Q: What is the target?

A: It is a helix-turn-helix domain-containing protein from Bacillales, possibly just one domain of it, and the binder is an antibody Fv. All structures and binding changes here are computed predictions rather than observations.

Q: The target sequence is: MNPLFHVFTSREAAKKWGLSPNTVTQWCNRGKFQEDEARKSEKVWLVTRAGMIRLTRRDEGTKKEEK

The starting antibody is: VH: EVQLLESGPELVRLGASVKVSCKASGYTSTNGAMYWVKQSHGKSLEWIGYILRRYSYTSYNQKFKGKATLTVDKSSSTAFMHLNSLTSEDSAVYYCARSRLGSYDNQPMAYWGQGTSVTVSS VL: DIVMTQAAPSVPVTPGESVSISCRSSKSVLDDDGNNKLYWFLQRPGQSPQLLIYRASNRFSGVPDRFSGSGSGTAFTLRISKVEAEDVGVYYCMQDLEEPFTFGGGTKLDVK

Co-folded model of the target and the binder:
């Protein structure tokens, strides 16, 4: 596993999970992520794929609703 | 025509184990959560846990940690629930249920299997 | 754990009448995005549960318009207008705001 592909900025994670641009940042600011799922680096939040899966119950890549 | 087909009824002895399968069809995505739910006779529904096929990510109701183990077959659309050390309290109908993926939200437990009856006998 | 309470274990109804089924949670199920993480299911006799309402008020695909959900926070209602014979069964509310996800005890719709 390459860790670089399992960590995202909060804005990048929102895009990849099909969420509104500020959603993941708001989760970070509100403490929704566990201590090993998010970290603020300078002025930018970093989040893990595992944290995103825990909060959304899905992985990235689904852009439209299932029919 | 999303369908979840569970394995057939099980009659098992105290202390034994059982593995229930849930095969999904009619889906175009592997990204939805598969939930497992217990219904004891004449009682309400209990959430056991869920699993995502990608990374085999699992989350469990604490009540079922150590009792239930959720897995998936990565080469198929089949999820499994293993119950160990069976007691009479484990006699129940067990359902699998899968989310329907929305653009910004999931519709959890949108599609249900027919249920698997597990009867634990002395 | 969030306790989901359906105070009425059974509600009698005559076909063609309307009925309401109540659900209360021990804690608000409203998330930070303004969504009530509250769901309604119907289990007809001998059948699996089926999803009726998601996020308090949205009908799932194929669910007739006579089913509607309302409420927010800790108090929710499922309304069935013009009840039909096929509506018989047990209705469950469920929350997925936080783990463990929990169901109410169920309300049986007793159709005469």
């Amino acid at each position: 596993m390459n860790p670089l592909f399992h960590v995202f900025t909060s804005r990048e994670a929102a895009k990849k999970w099909g969420l509104s641009p500020n959603t993941v940042t708001q989760w970070c600011n509100r403490g929704k992520f566990q201590e090993d799922e998010a970290r603020k680096s300078e002025k930018v939040w970093l989040v893990t794929r595992a944290g995103m899966i825990r909060l959304t119950r899905r992985d990235e890549g689904t852009k439209k609703e299932e029919k | 025509e999303v369908q979840l087909l569970e394995s057939g009824p099980e009659l098992v002895r105290l202390g034994a184990s059982v593995k229930v399968s849930c095969k999904a069809s009619g889906y175009t995505s592997t990204n939805g959560a598969m939930y497992w739910v217990k219904q004891s006779h004449g009682k309400s529904l209990e959430w056991i846990g869920y699993i995502l096929r990608r990374y085999s990510y699992t989350s469990y109701n604490q009540k079922f940690k150590g009792k239930a183990t959720l897995t998936v077959d990565k080469s198929s659309s089949t999820a499994f629930m293993h119950l160990n050390s069976l007691t009479s309290e484990d006699s129940a109908v067990y359902y699998c249920a899968r989310s329907r993926l929305g653009s910004y939200d999931n519709q959890p437990m949108a599609y249900w299997g027919q249920g698997t009856s597990v009867t634990v006998s002395s | 754990d969030i306790v989901m309470t359906q105070a009425a274990p059974s509600v009698p109804v005559t076909p063609g009448e309307s009925v309401s089924i109540s659900c209360r949670s021990s804690k608000s199920v409203l998330d930070d995005d303004g969504n009530n993480k509250l769901y309604w299911f119907l289990q007809r006799p001998g059948q699996s549960p089926q999803l009726l309402i998601y996020r308090a008020s949205n009908r799932f695909s194929g669910v007739p318009d006579r089913f509607s959900g309302s409420g927010s926070g800790t108090a929710f209602t499922l309304r069935i207008s013009k009840v039909e014979a096929e509506d018989v069964g047990v209705y469950y509310c469920m929350q997925d705001l936080e783990e463990p996800f929990t169901f109410g005890g169920g309300t049986k719709l007793d159709v005469k």

Where does it sit on the target?

A: It is modelled against the target helix carrying Ile53 and the following loop, including Arg57, Arg58, Asp59 and Glu66. Numbering is sequential along each chain, not an antibody scheme. Each trial is compared with the parent, the best design so far.

Q: The first trial puts methionine in place of heavy-chain Tyr55 and glutamine in place of light-chain Phe101. What happens?

A: It is predicted to bind worse. In the parent, the CDR-H2 tyrosine rests against target His6, Arg49, Ile53 and Asp59, and the CDR-L3 phenylalanine against target Arg57. Flexible chains may replace these flat rings poorly, but the variant's placement is uncertain.

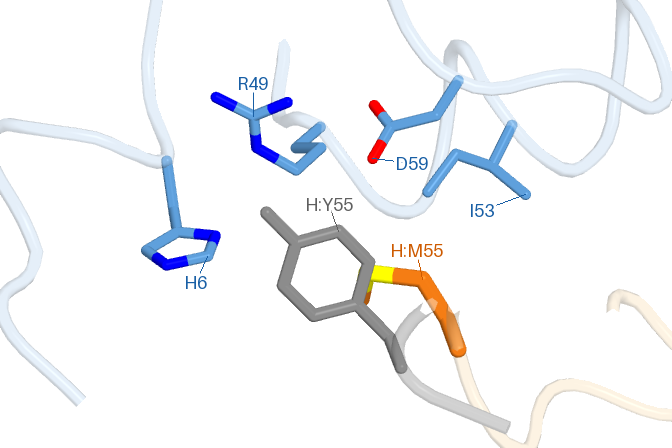
Methionine in place of heavy-chain Tyr55 near target His6, Arg49, Ile53 and Asp59, with the old side chain gray, the new one orange and target residues blue. Here and below, any dashes link polar atoms that lie close in one sampled model; the description keeps to bonds found in a majority of the models.

Q: What about arginine in place of heavy-chain Tyr57, with phenylalanine in place of heavy-chain Tyr111?

A: Predicted binding is worse, with no reliable structure to inspect. The parent's CDR-H2 tyrosine covers target Ile53 and Arg54, where another positive charge might be unwelcome. The CDR-H3 tyrosine only grazes target Lys67.

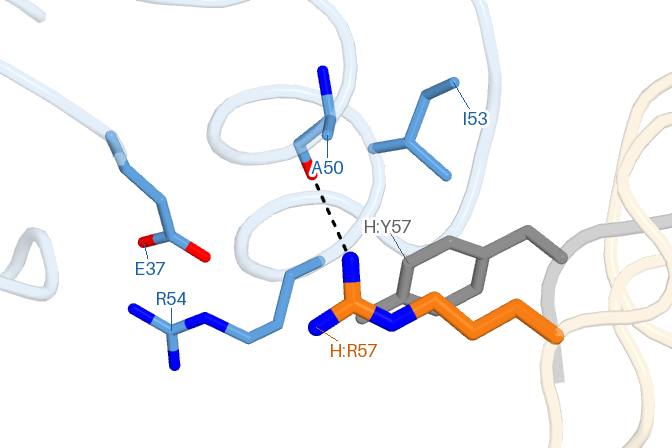
Arginine in place of heavy-chain Tyr57, with target Ala50, Ile53 and Arg54.

Q: And leucine in place of heavy-chain Gly32, with serine in place of light-chain Asp32?

A: This pair is predicted to bind better and becomes the parent. Where the CDR-H1 glycine makes no lasting contact, leucine meets target Arg58 and Thr62, while the CDR-L1 serine touches target Arg30 as aspartate does. Heavy-chain Ala33 gains a backbone hydrogen bond with target Arg57, though the salt bridge from heavy-chain Arg98 to target Glu66 goes. Filling empty space plausibly helps, but neither mutation is tested alone.

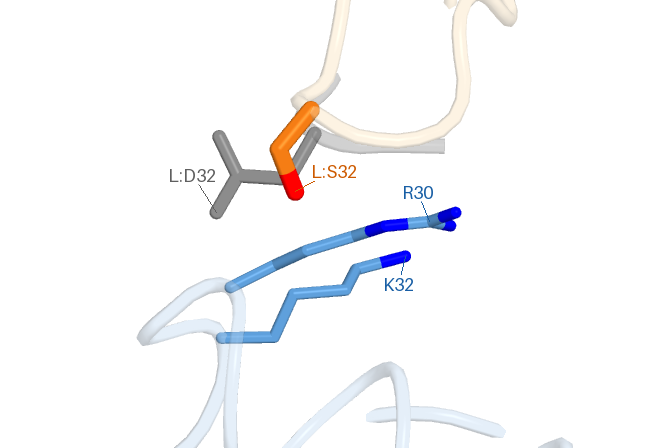
Serine in place of light-chain Asp32 near target Arg30 and Lys32, with the old binder laid onto the new pose.

Q: How does tyrosine in place of heavy-chain Leu52 fare, with lysine in place of heavy-chain Arg54?

A: These CDR-H2 mutations are predicted to bind worse. Tyrosine keeps leucine's contacts with target Ile53, Arg58 and Asp59 and adds a hydrogen bond to the target Arg57 backbone. However, heavy-chain Ala33 and Tyr35 lose their bonds to that arginine, so the ring may crowd its neighbours. Lysine, like the arginine it replaces, only brushes target Asp59.

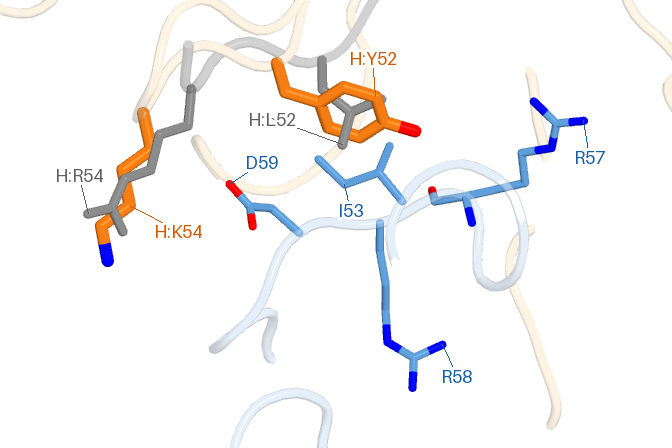
Tyrosine in place of heavy-chain Leu52 and lysine in place of heavy-chain Arg54, with target Ile53, Arg57, Arg58 and Asp59.

Q: In light-chain CDR-L3, what if tryptophan goes in place of Asp96 and aspartate in place of Glu99?

A: The prediction is for worse binding. Tryptophan still touches target Arg57 but cannot keep aspartate's salt bridge. Light-chain position 99, previously just skimming target Arg54, supplies a replacement bridge, yet heavy-chain Ala33 and Tyr35 again lose their hold. The arrangement around target Arg57 seems to matter as well as the charge.

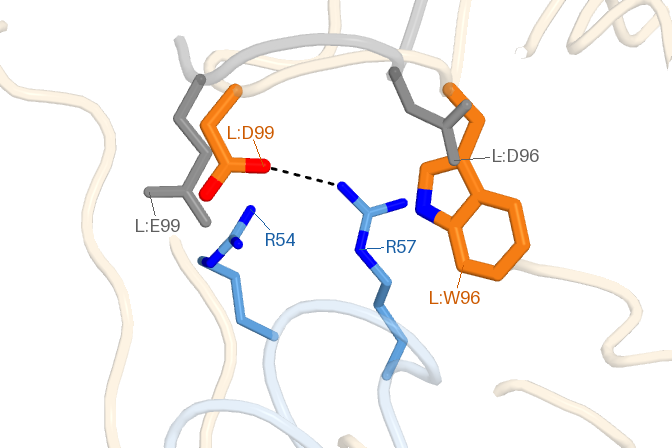
Tryptophan in place of light-chain Asp96 and aspartate in place of light-chain Glu99, with target Arg54 and Arg57.

Q: What comes of histidine in place of heavy-chain Arg98 and asparagine in place of light-chain Asp96?

A: The variant is predicted to bind far worse, and its position is unresolved. In the parent, the CDR-H3 arginine forms a salt bridge with target Glu65, and the aspartate with target Arg57. Largely neutral replacements would presumably forfeit both.

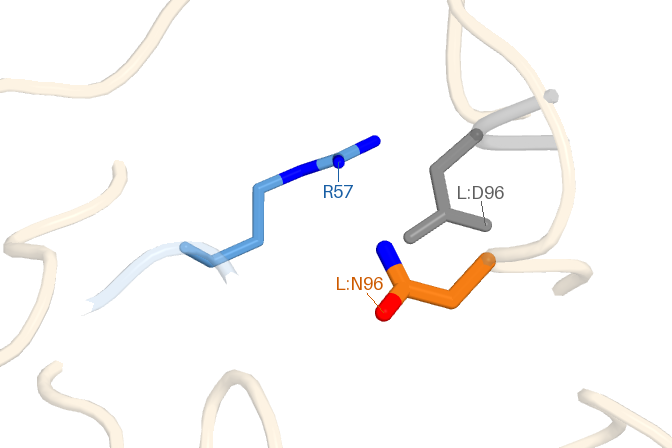
Asparagine in place of light-chain Asp96, beside target Arg57.

Q: Suppose lysine goes in place of heavy-chain Arg54 and tryptophan in place of heavy-chain Gly102.

A: That is predicted to bind worse. Lysine again hardly reaches target Asp59. The CDR-H3 glycine only grazes target Lys64, whereas tryptophan spreads over target Glu65, Glu66 and Lys67. Heavy-chain Leu101 and Ser103 lose backbone hydrogen bonds, so the added surface may come at the expense of loop fit.

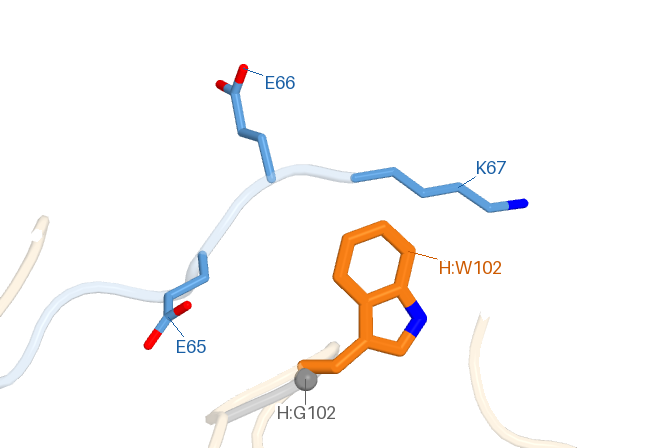
Tryptophan in place of heavy-chain Gly102, with target Glu65, Glu66 and Lys67.

Q: What does isoleucine in place of heavy-chain Leu32 do by itself?

A: It is predicted to bind better and is carried forward. Isoleucine keeps the contact with target Arg58 and gives up target Thr62, which instead bonds to the backbone of heavy-chain Asn31. Branching nearer the backbone may settle CDR-H1 more favorably.

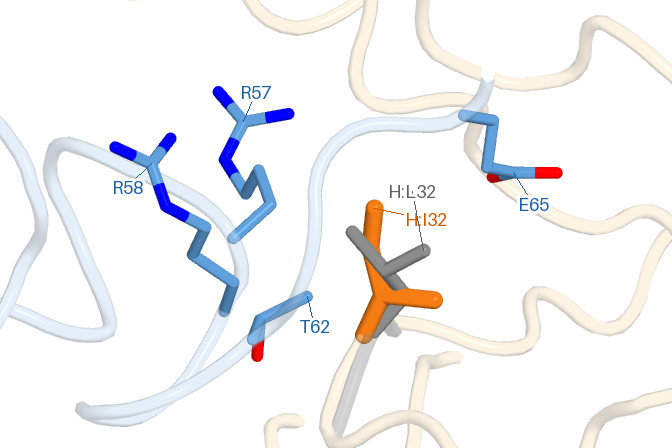
Isoleucine in place of heavy-chain Leu32, with target Arg57, Arg58, Thr62 and Glu65.

Q: And lysine in place of heavy-chain Asn31, with glutamine in place of heavy-chain Leu52?

A: Binding is predicted to be much worse, and no dependable arrangement emerges. The parent's asparagine bonds through its backbone to target Asp59 and Thr62, while leucine lies against target Ile53, Arg58 and Asp59. A long cation and a polar amide may suit these spots poorly.

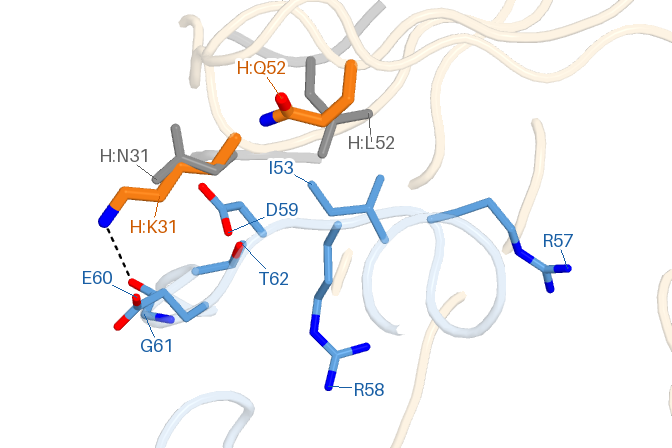
Lysine in place of heavy-chain Asn31 and glutamine in place of heavy-chain Leu52, with target Ile53 and Arg57 through Thr62.

Q: What if lysine in place of heavy-chain Asn31 comes with tryptophan in place of heavy-chain Ser103?

A: This too is predicted to bind far worse. Lysine keeps the contacts with target Asp59 but loses the bond to target Thr62. In CDR-H3, tryptophan leans on target Lys64 without serine's backbone hydrogen bond, and heavy-chain Arg100 releases target Glu65. Lost hydrogen bonds may contribute, though the blame cannot be divided.

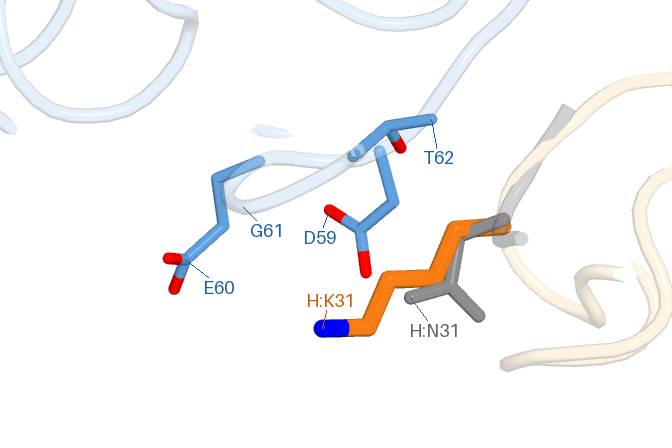
Lysine in place of heavy-chain Asn31, with target Asp59, Glu60, Gly61 and Thr62.

Q: How about valine in place of heavy-chain Leu52 and glycine in place of heavy-chain Ser103?

A: Better binding is predicted, making this the parent. Valine retains target Ile53 and Arg58 but drops Asp59, and glycine gives up the hydrogen bond to target Lys64. The contacts do not explain the gain, though smaller residues might ease the fit.

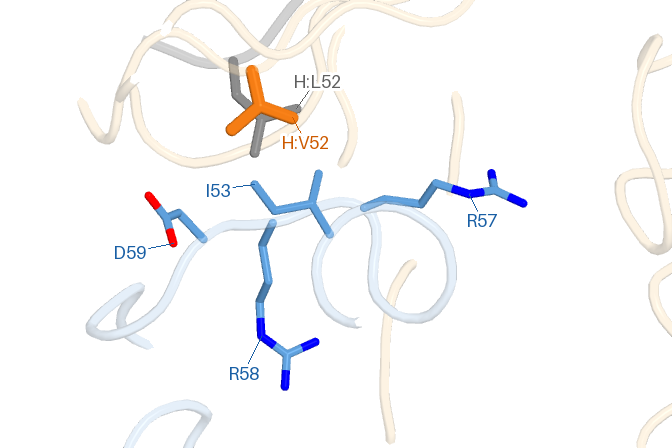
Valine in place of heavy-chain Leu52, with target Ile53, Arg57, Arg58 and Asp59.

Q: What follows from valine in place of heavy-chain Tyr35 and aspartate in place of heavy-chain Tyr57?

A: The design is predicted to bind far worse, with its placement in doubt. Valine cannot make the CDR-H1 tyrosine's hydrogen bond to target Arg57. Aspartate would put a charge where the CDR-H2 ring covers nonpolar target Ala50 and Ile53. Either could be costly.

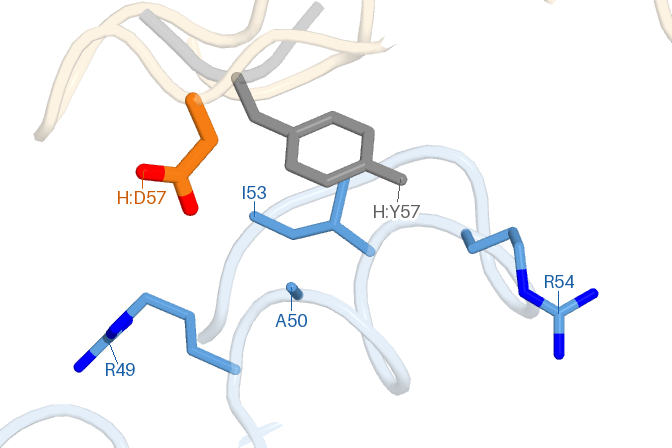
Aspartate in place of heavy-chain Tyr57, with target Arg49, Ala50, Ile53 and Arg54.

Q: And leucine in place of heavy-chain Asn31, alone?

A: That single mutation is predicted to bind much worse. Leucine preserves the backbone bond to target Asp59 and touches Thr62, but heavy-chain Ile32 loses target Arg58 and Thr62. Despite a new salt bridge from heavy-chain Arg53 to target Asp59, the loop seems to fit better with compact, polar asparagine.

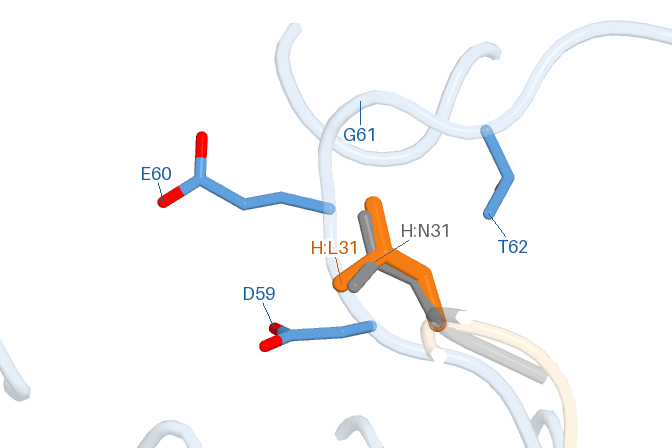
Leucine in place of heavy-chain Asn31, with target Asp59, Glu60, Gly61 and Thr62.

Q: What about histidine in place of heavy-chain Arg98, with tryptophan in place of light-chain Asp96?

A: Far worse binding is predicted, without a trustworthy structure. The parent's salt bridges to target Glu65 and Arg57 are again at stake. Both trials with this histidine fare badly, but both also remove the aspartate, so its own effect is unknown.

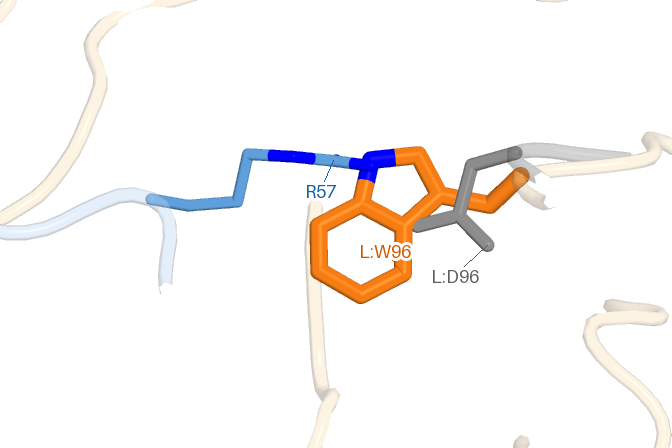
Tryptophan in place of light-chain Asp96 near target Arg57, with the variant laid onto the earlier design's pose.

Q: What happens with arginine in place of both heavy-chain Gly102 and Gly103?

A: The pair is predicted to bind better and is kept. The glycines make little contact, whereas heavy-chain Arg102 forms a salt bridge with target Glu65, and heavy-chain Arg103 reaches the target Gly18 backbone. Both bond through their backbones to target Arg58. Heavy-chain Arg98 switches from target Glu65 to Glu66, which heavy-chain Leu101 now bonds to as well. Positive charge plausibly complements these glutamates.

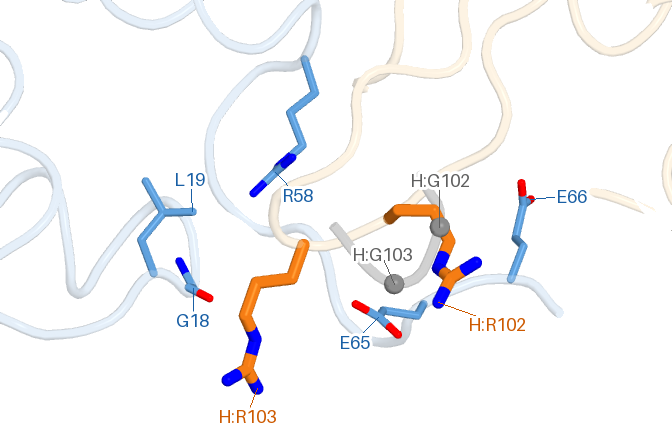
Arginines in place of heavy-chain Gly102 and Gly103 near target Gly18, Leu19, Arg58, Glu65 and Glu66, with the old binder laid onto the new pose.

Q: And serine in place of heavy-chain Arg100?

A: It is predicted to bind worse. The CDR-H3 arginine hydrogen-bonds to the target Lys67 backbone, while serine makes no lasting contact. Heavy-chain Arg98 and Leu101 also lose their bonds to target Glu66, suggesting that the long side chain helps hold the target's tail.

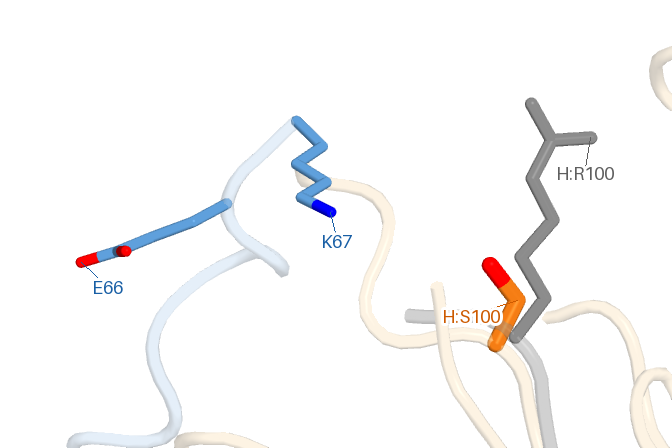
Serine in place of heavy-chain Arg100, with target Glu66 and Lys67.

Q: How does isoleucine in place of heavy-chain Val52 fare, with threonine in place of heavy-chain Leu101?

A: This combination is predicted to bind far worse. Isoleucine keeps target Ile53 and Arg58 but not Asp59, which valine touches in this parent. Threonine meets target Arg58, abandoning leucine's contact with target Thr62 and its backbone bonds to Glu66. Heavy-chain Tyr35 and Arg102 lose hydrogen bonds too. A shifted CDR-H3 may be responsible, though neither mutation is isolated.

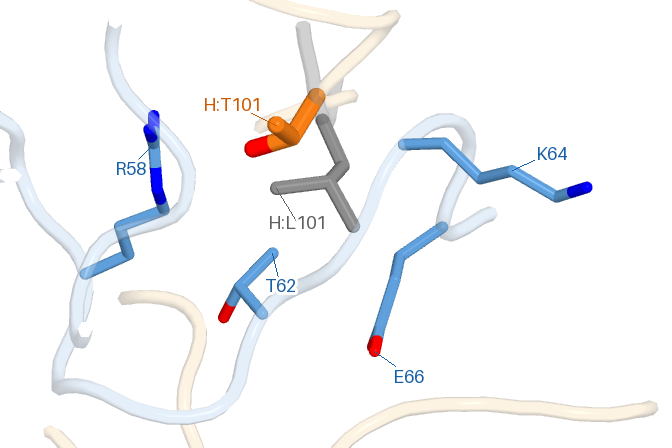
Threonine in place of heavy-chain Leu101, with target Arg58, Thr62, Lys64 and Glu66.

Q: Which design is best overall?

A: The one with heavy-chain Ile32, Val52, Arg102 and Arg103 and light-chain Ser32. It is predicted to bind far better than the start, with a confidently modelled interface.

Its sequence is: VH: EVQLLESGPELVRLGASVKVSCKASGYTSTNIAMYWVKQSHGKSLEWIGYIVRRYSYTSYNQKFKGKATLTVDKSSSTAFMHLNSLTSEDSAVYYCARSRLRRYDNQPMAYWGQGTSVTVSS VL: DIVMTQAAPSVPVTPGESVSISCRSSKSVLDSDGNNKLYWFLQRPGQSPQLLIYRASNRFSGVPDRFSGSGSGTAFTLRISKVEAEDVGVYYCMQDLEEPFTFGGGTKLDVK

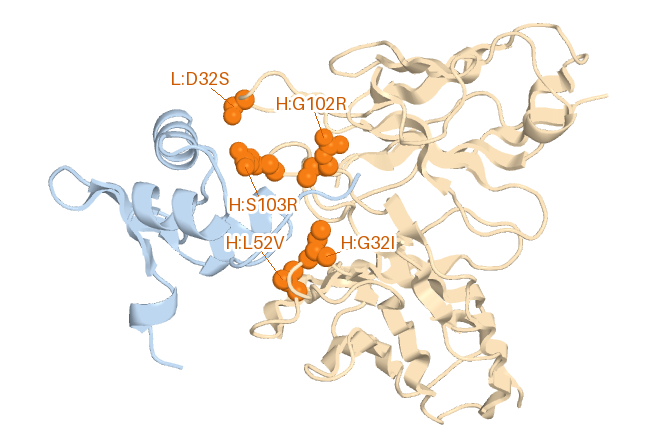
The final complex, with the target pale blue, the binder pale orange and side chains that differ from the start as orange spheres.

Q: What does this target want from a binder?

A: The predictions favor surrounding target Arg57 with an acid at light-chain 96, a hydrogen-bonding tyrosine at heavy-chain 35, and rings at heavy-chain 50 and light-chain 101. Along the target helix, they favor tyrosines at heavy-chain 55 and 57 and a small nonpolar residue at 52. Against the following target loop, they favor heavy-chain Asn31 and Ile32. Around the tail with target Glu65 and Glu66, they favor arginines at heavy-chain 98, 100, 102 and 103, with leucine at 101.

The clearest things to avoid are leucine at heavy-chain 31 and serine at heavy-chain 100, each tested alone. More tentatively, since the evidence comes from paired mutations, the predictions discourage removing the salt bridges, replacing the contacting aromatic residues, or putting bulky rings at heavy-chain 52, 102 or 103.